Student: The target is a putative acetyltransferase from Atlantibacter: MRIIALNASTLPIYCRELSTVLLDAQASGNLSGFPSSLSQEAAESTFYRLRDAISKHETLIWIARDESGVVGYARLDLCADTDGHNRAEIKGLMVHRRARRKGVGKLLIQTLEEAALRTRRGLLFLDVQAGTAGEAFWRAVGYRCLGELPDYVSSSDGYCRPAVIYYKRLFVASPYPRAVAS

The starting design is a 64-residue minibinder: SLLPMLREALASPDWKKDLKELLKAFKNLYEMFMKYGSEKLEKEIREELKQVMKEVKEEVKANQ

Modelled complex:
Amino acid sequence: MRIIALNASTLPIYCRELSTVLLDAQASGNLSGFPSSLSQEAAESTFYRLRDAISKHETLIWIARDESGVVGYARLDLCADTDGHNRAEIKGLMVHRRARRKGVGKLLIQTLEEAALRTRRGLLFLDVQAGTAGEAFWRAVGYRCLGELPDYVSSSDGYCRPAVIYYKRLFVASPYPRAVAS
Amino acid sequence: SLLPMLREALASPDWKKDLKELLKAFKNLYEMFMKYGSEKLEKEIREELKQVMKEVKEEVKANQ
């Protein structure tokens, strides 16, 4: 098992395999914004378009590979807003069913968190569809539940579904001194 | 660039395996660029692949 960081030049090599992992993971309440009937080509195109964000240093991507190929994926979006340099959003974590319960997800998140530290991001956050197995995973790797947002996920079946926000502080950034109420 | 990666694979102790894996990666890369890439990028990749295949053929001959 190897974790590999992708860049804009290497990402296209893995787009087909990544699309396979995405389609496998979609029934488990994966990333928001993906149609429930996503085709292989639509998934490939979605990953291919991430090249631009990687080249702009806005996104970091890792894959997990075993001898059969790609079995896992993680993505971290580095907030580019002028007031957002301390935060980053986890926009994906997927583990193919053939590699589940082998610590692949935990290893991917550990690698992602190490990169967040190197890029000085003290606050990580994510959303996951409410009531899915993903919630238990995030709690197990040390993320705290902030709360639920109704109607957060728009699904292709015409329904909107709630999402739960999780976060983790990797370090305490220099806090702003609050004025004494005077 | 593709050529330094090709030369590294050919210098590997298990170069037959490493070359096969590299050529598969180049094939996958080429297919994605042809499907989703810009016309300019496609031309650049096509030209580099021609050079890579020329060097592969020459190196295989030299190692027989």

How does it sit on the target?

Tutor: It is helical, but it has no reliably predicted placement. Every structure and outcome here comes from computation, not from an assay.

Student: Could you tell me whether p.Asn28Val with p.Met32Ile improves this binder's affinity?

Tutor: No, predicted affinity drops. Both mutations put beta-branched side chains in helix 2, which may strain it. Neither design docks convincingly, so contacts offer no explanation. The start remains the parent sequence, the best design so far, on which the next variant is built.

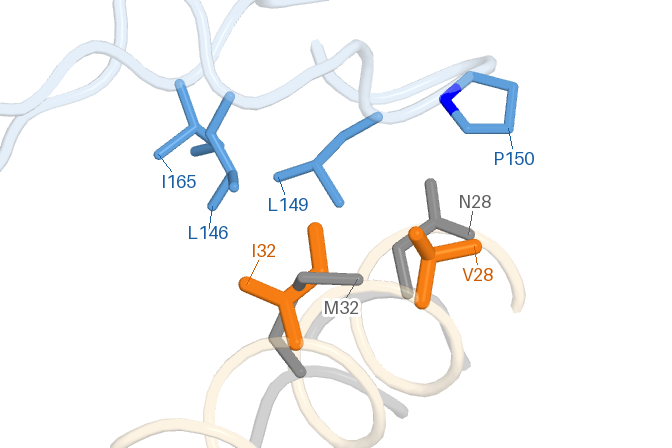
Mutations p.Asn28Val and p.Met32Ile, with the old binder laid onto the new pose: old side chains gray, new ones orange, and target Leu146, Leu149, Pro150 and Ile165 blue. These views use one predicted model apiece and draw its polar contacts as dashes; some don't hold up in repeat predictions, and the text doesn't count them.

Student: Tell me if p.Tyr36His compromises binding.

Tutor: Yes, predicted binding is compromised. Histidine puts a smaller, more polar ring in helix 2, and the binder's placement stays uncertain.

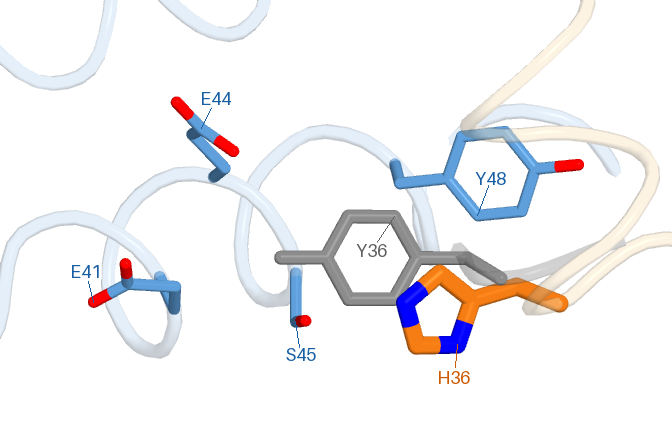
Mutation p.Tyr36His with target Glu41, Glu44, Ser45 and Tyr48.

Student: Does the p.Met32Phe variant retain less affinity than the parent sequence?

Tutor: Yes, it is predicted to retain less. A rigid ring may fit worse than flexible methionine, though there is no dependable pose to confirm that.

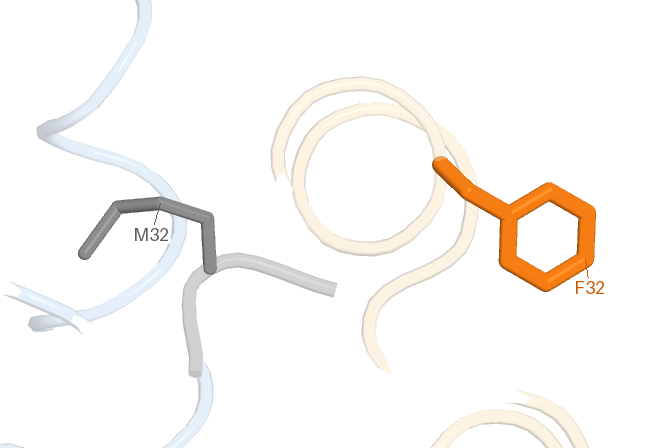
Mutation p.Met32Phe, with the old binder laid onto the new pose and no target residue close enough to draw.

Student: Does binding survive p.Lys35Asn intact?

Tutor: No, modelled binding weakens. Helix 2 loses a positive charge and gains a poorer helix former. Either could matter, but the docking remains unresolved.

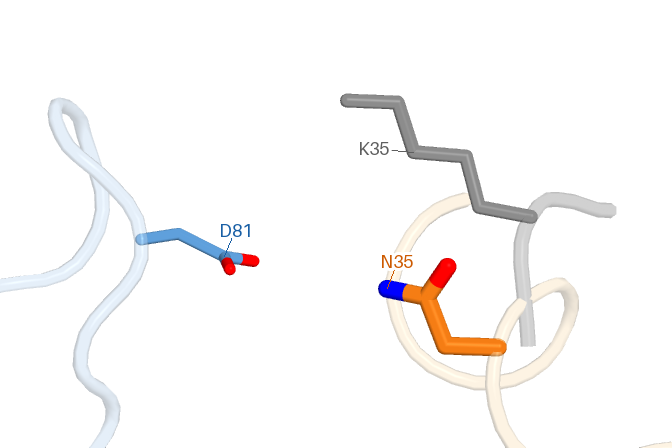
Mutation p.Lys35Asn with target Asp81, the old binder laid onto the new pose.

Student: Does p.Phe33His with p.Gly37Pro retain, exceed or fall short of the parent sequence's binding?

Tutor: It falls short in the prediction. Helix 2 gains a polar ring and the following loop a rigid proline. With no settled pose and two simultaneous mutations, the cause is unclear.

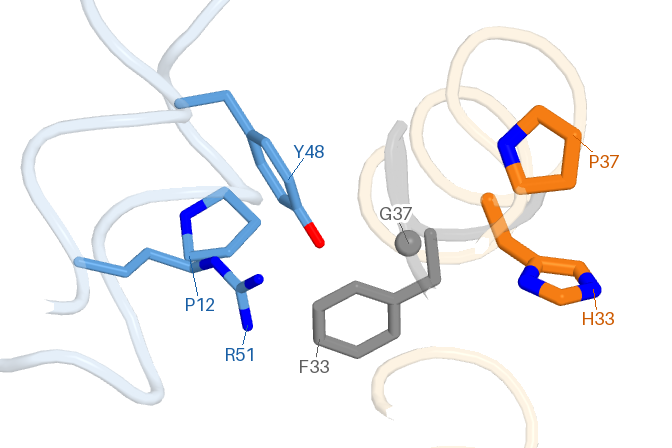
Mutations p.Phe33His and p.Gly37Pro with target Pro12, Tyr48 and Arg51.

Student: Following p.Leu29Ala and p.Leu41Asp, how does the binder compare?

Tutor: It is predicted to bind far better, and it now takes a definite position. Binder Ala29, in helix 2, rests against target Pro12 and Ile13. Binder Asp41, in helix 3, hydrogen-bonds to target Tyr48 and forms a salt bridge with target Arg51. The small alanine may let the helices approach closely, while aspartate offers a charge that leucine lacks. Neither can take the credit alone, and both enter the parent sequence.

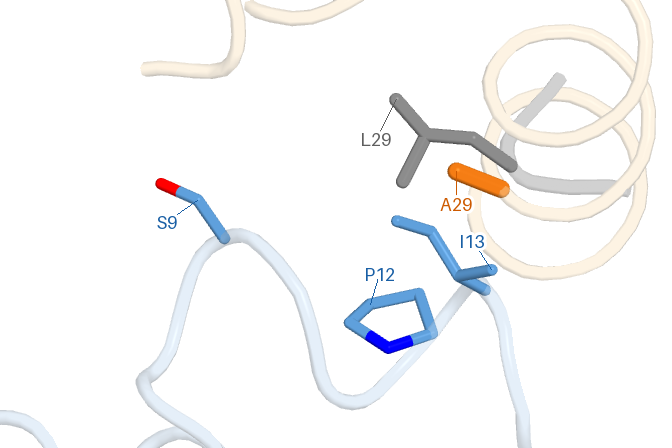
Mutation p.Leu29Ala with target Ser9, Pro12 and Ile13.

Student: Does p.Met32Leu with p.Lys35Gln improve affinity?

Tutor: No, predicted affinity drops sharply. In the parent sequence, Met32 nestles among target Pro12, Cys15, Glu44 and Tyr48, and Lys35 forms a salt bridge with target Glu44. The variant loses its reliable placement. Leucine's branching, the missing charge or both may be responsible.

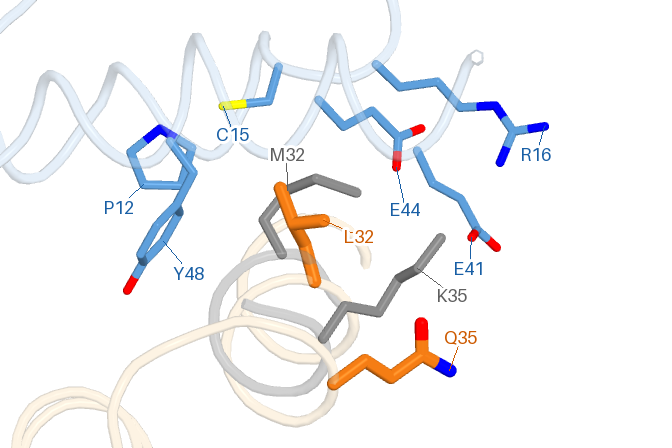
Mutations p.Met32Leu and p.Lys35Gln laid onto the earlier pose, with target Pro12, Cys15, Arg16, Glu41, Glu44 and Tyr48.

Student: Tell me if p.Phe33Asn compromises binding.

Tutor: It doesn't; it strengthens predicted binding. Binder Phe33 lies against target Pro12 and Arg51, whereas Asn33 touches target Tyr48 and hydrogen-bonds to it. Binder Asp41 loses its own hydrogen bond to that tyrosine, and binder Glu44 loses a salt bridge with target Arg51. A compact polar partner for the tyrosine apparently outweighs those losses. The mutation is carried forward.

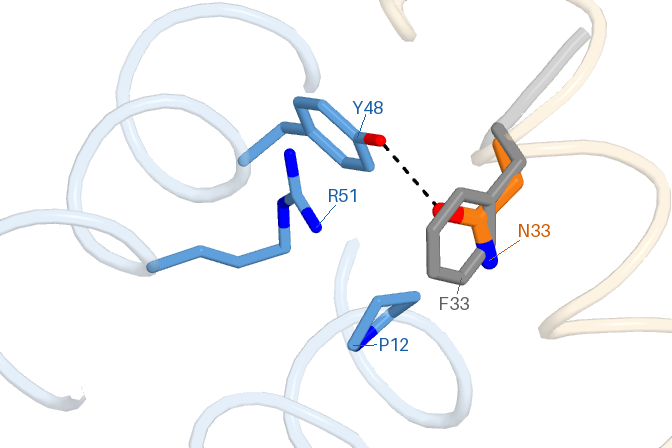
Mutation p.Phe33Asn with target Pro12, Tyr48 and Arg51.

Student: Does the p.Ser1Gly variant retain less affinity than this parent sequence?

Tutor: Yes, its computed affinity is lower. Either residue at the binder's N-terminus makes a backbone hydrogen bond to target Ser9, so the contacts don't explain the decline.

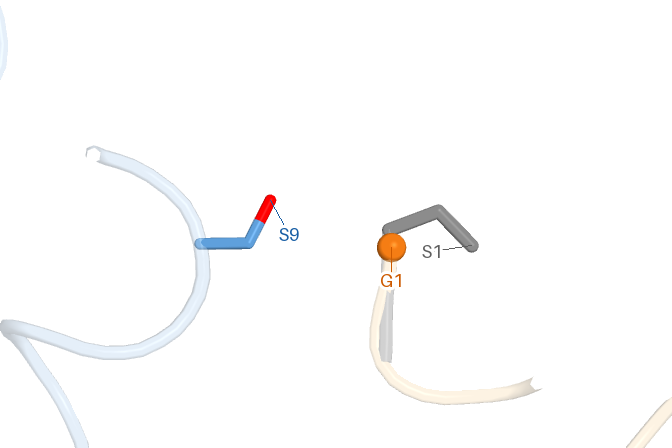
Mutation p.Ser1Gly with target Ser9.

Student: Does binding survive p.Tyr36Asn intact?

Tutor: No, it is predicted to weaken greatly. Binder Tyr36 lies across target Glu44, Ser45 and Tyr48, and hydrogen-bonds to target Glu44 and the backbone of target Glu41. With asparagine, the binder no longer docks reliably, probably because so short a side chain cannot replace the ring's broad surface.

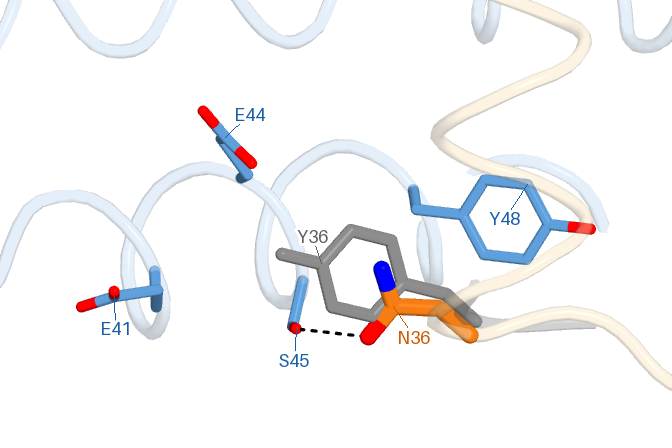
Mutation p.Tyr36Asn with target Glu41, Glu44, Ser45 and Tyr48.

Student: Does p.Gly37Asn retain, exceed or fall short of the parent sequence's binding?

Tutor: Its predicted binding falls far short. Binder Gly37 only grazes target Tyr48. Asparagine makes fuller contact there, but binder Met5, in helix 1, loses its contact with target Ile13. A side chain in this loop may disturb the turn or shift how the binder sits.

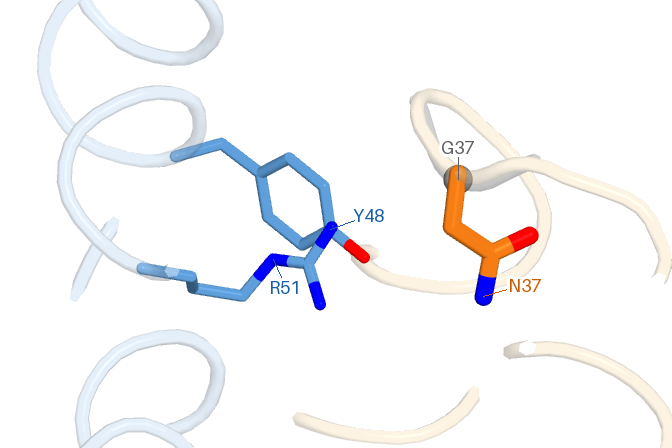
Mutation p.Gly37Asn with target Tyr48 and Arg51.

Student: Following p.Ala25Leu, how does the binder compare?

Tutor: It is expected to bind comparably. Both side chains reach from helix 2 to target Ile13, while in the variant binder Ala29 loses touch with target Pro12. The extra bulk brings no evident gain, so the parent sequence keeps alanine.

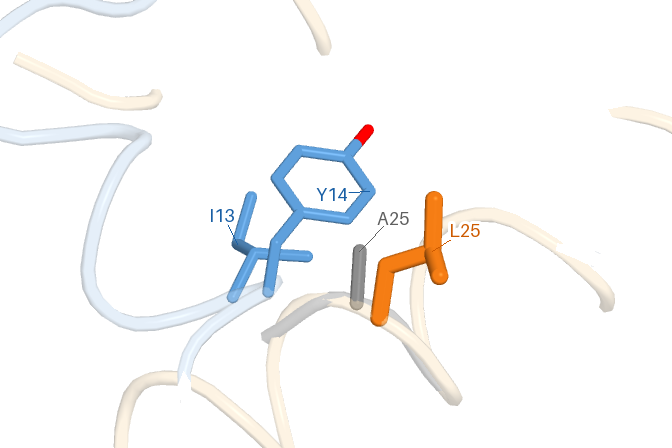
Mutation p.Ala25Leu with target Ile13 and Tyr14.

Student: Could you tell me whether p.Leu22Phe improves affinity?

Tutor: Yes, predicted affinity improves. Neither residue at this helix 2 position touches the target consistently, so contacts don't account for it. Phenylalanine might improve the binder's internal packing, but that is conjecture. It joins the parent sequence.

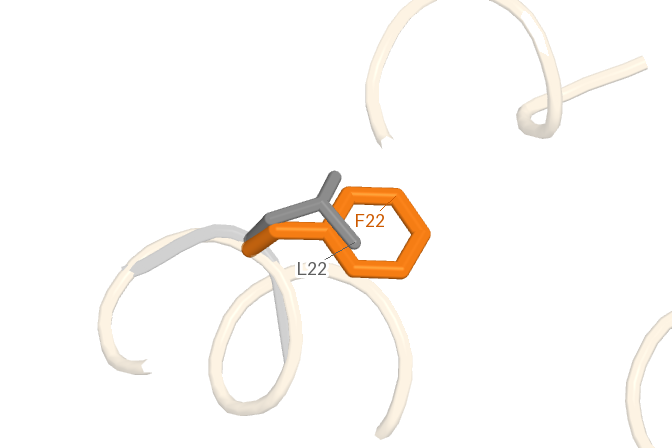
Mutation p.Leu22Phe, with no target residue close enough to draw.

Student: Tell me if p.Leu2His with p.Gly37Trp compromises binding.

Tutor: Yes, modelled binding is severely compromised. Binder Leu2, in helix 1, leans on target Ser9 and Thr10, and histidine trades that packing for a hydrogen bond to the serine's backbone. Binder Trp37, despite its size, only brushes target Tyr48, as glycine does, and binder Asn33 stops packing against that ring. Trouble in the loop would fit the other Gly37 replacements, but either mutation could contribute.

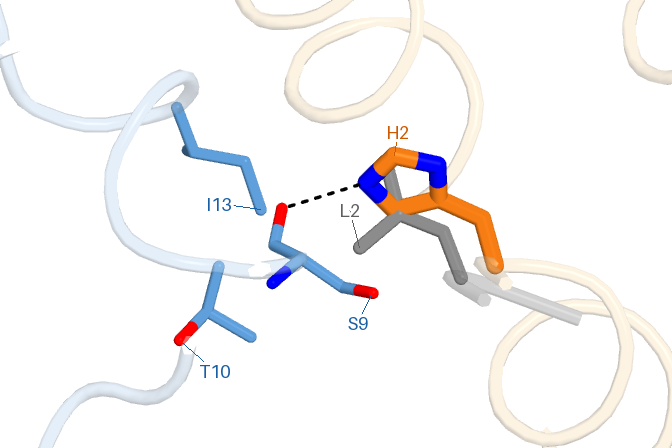
Mutation p.Leu2His with target Ser9, Thr10 and Ile13.

Student: Does the p.Tyr36Phe variant retain less affinity than the parent sequence?

Tutor: No, it is predicted to retain about the same. Phenylalanine gives up both of tyrosine's hydrogen bonds, and binder Lys35 loses a salt bridge with target Glu41, yet the ring covers target Glu41, Glu44, Ser45 and Tyr48. Given the declines with histidine and asparagine, the six-membered ring seems to matter more than the hydroxyl. The parent sequence keeps tyrosine.

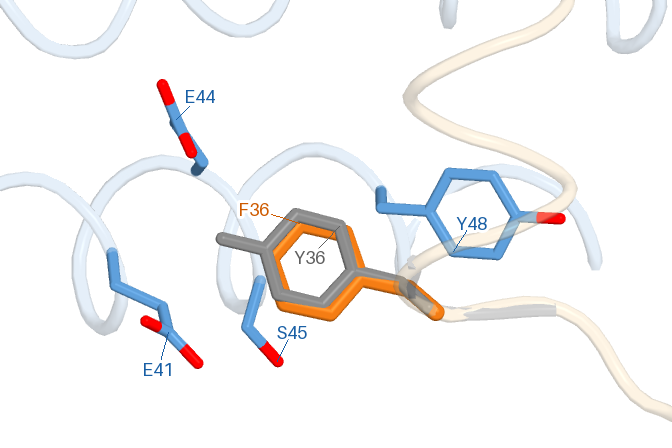
Mutation p.Tyr36Phe with target Glu41, Glu44, Ser45 and Tyr48.

Student: Which design ranks best overall?

Tutor: The one carrying p.Leu22Phe, p.Leu29Ala, p.Phe33Asn and p.Leu41Asp: SLLPMLREALASPDWKKDLKEFLKAFKNAYEMNMKYGSEKDEKEIREELKQVMKEVKEEVKANQ

It is predicted to bind far better than the start, with a confidently modelled interface.

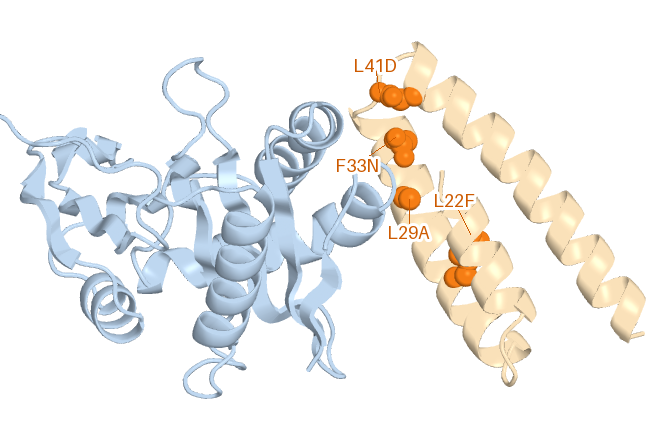
The final complex, with the target pale blue, the binder pale orange and side chains that differ from the start as orange spheres.

Student: What does this target want from a binder?

Tutor: The predictions favor a binder whose helix 2 spans two target patches, the nonpolar Pro12 and Ile13 and the more polar stretch from Glu41 to Arg51. At the first, they favor a small residue at binder position 29, flanked by Ala25, Asn28 and Met5, with position 25 also tolerating leucine. Binder Ser1 and Leu2 hold the edge around target Ser9, and the binder's flexible Met32 reaches both patches.

At the second, they favor complementary charges, with binder Lys35 facing target Glu41 and Glu44, and binder Asp41 facing target Arg51, although the aspartate's benefit is seen only together with Ala29. They also favor a small hydrogen-bonding residue at binder position 33 and tyrosine or phenylalanine at 36, both against target Tyr48. Away from the interface, they prefer phenylalanine to leucine at binder position 22.

They disfavor glycine at the binder's N-terminus, replacing its Met32 or Lys35, putting a smaller polar residue at 36, or giving Gly37 a side chain.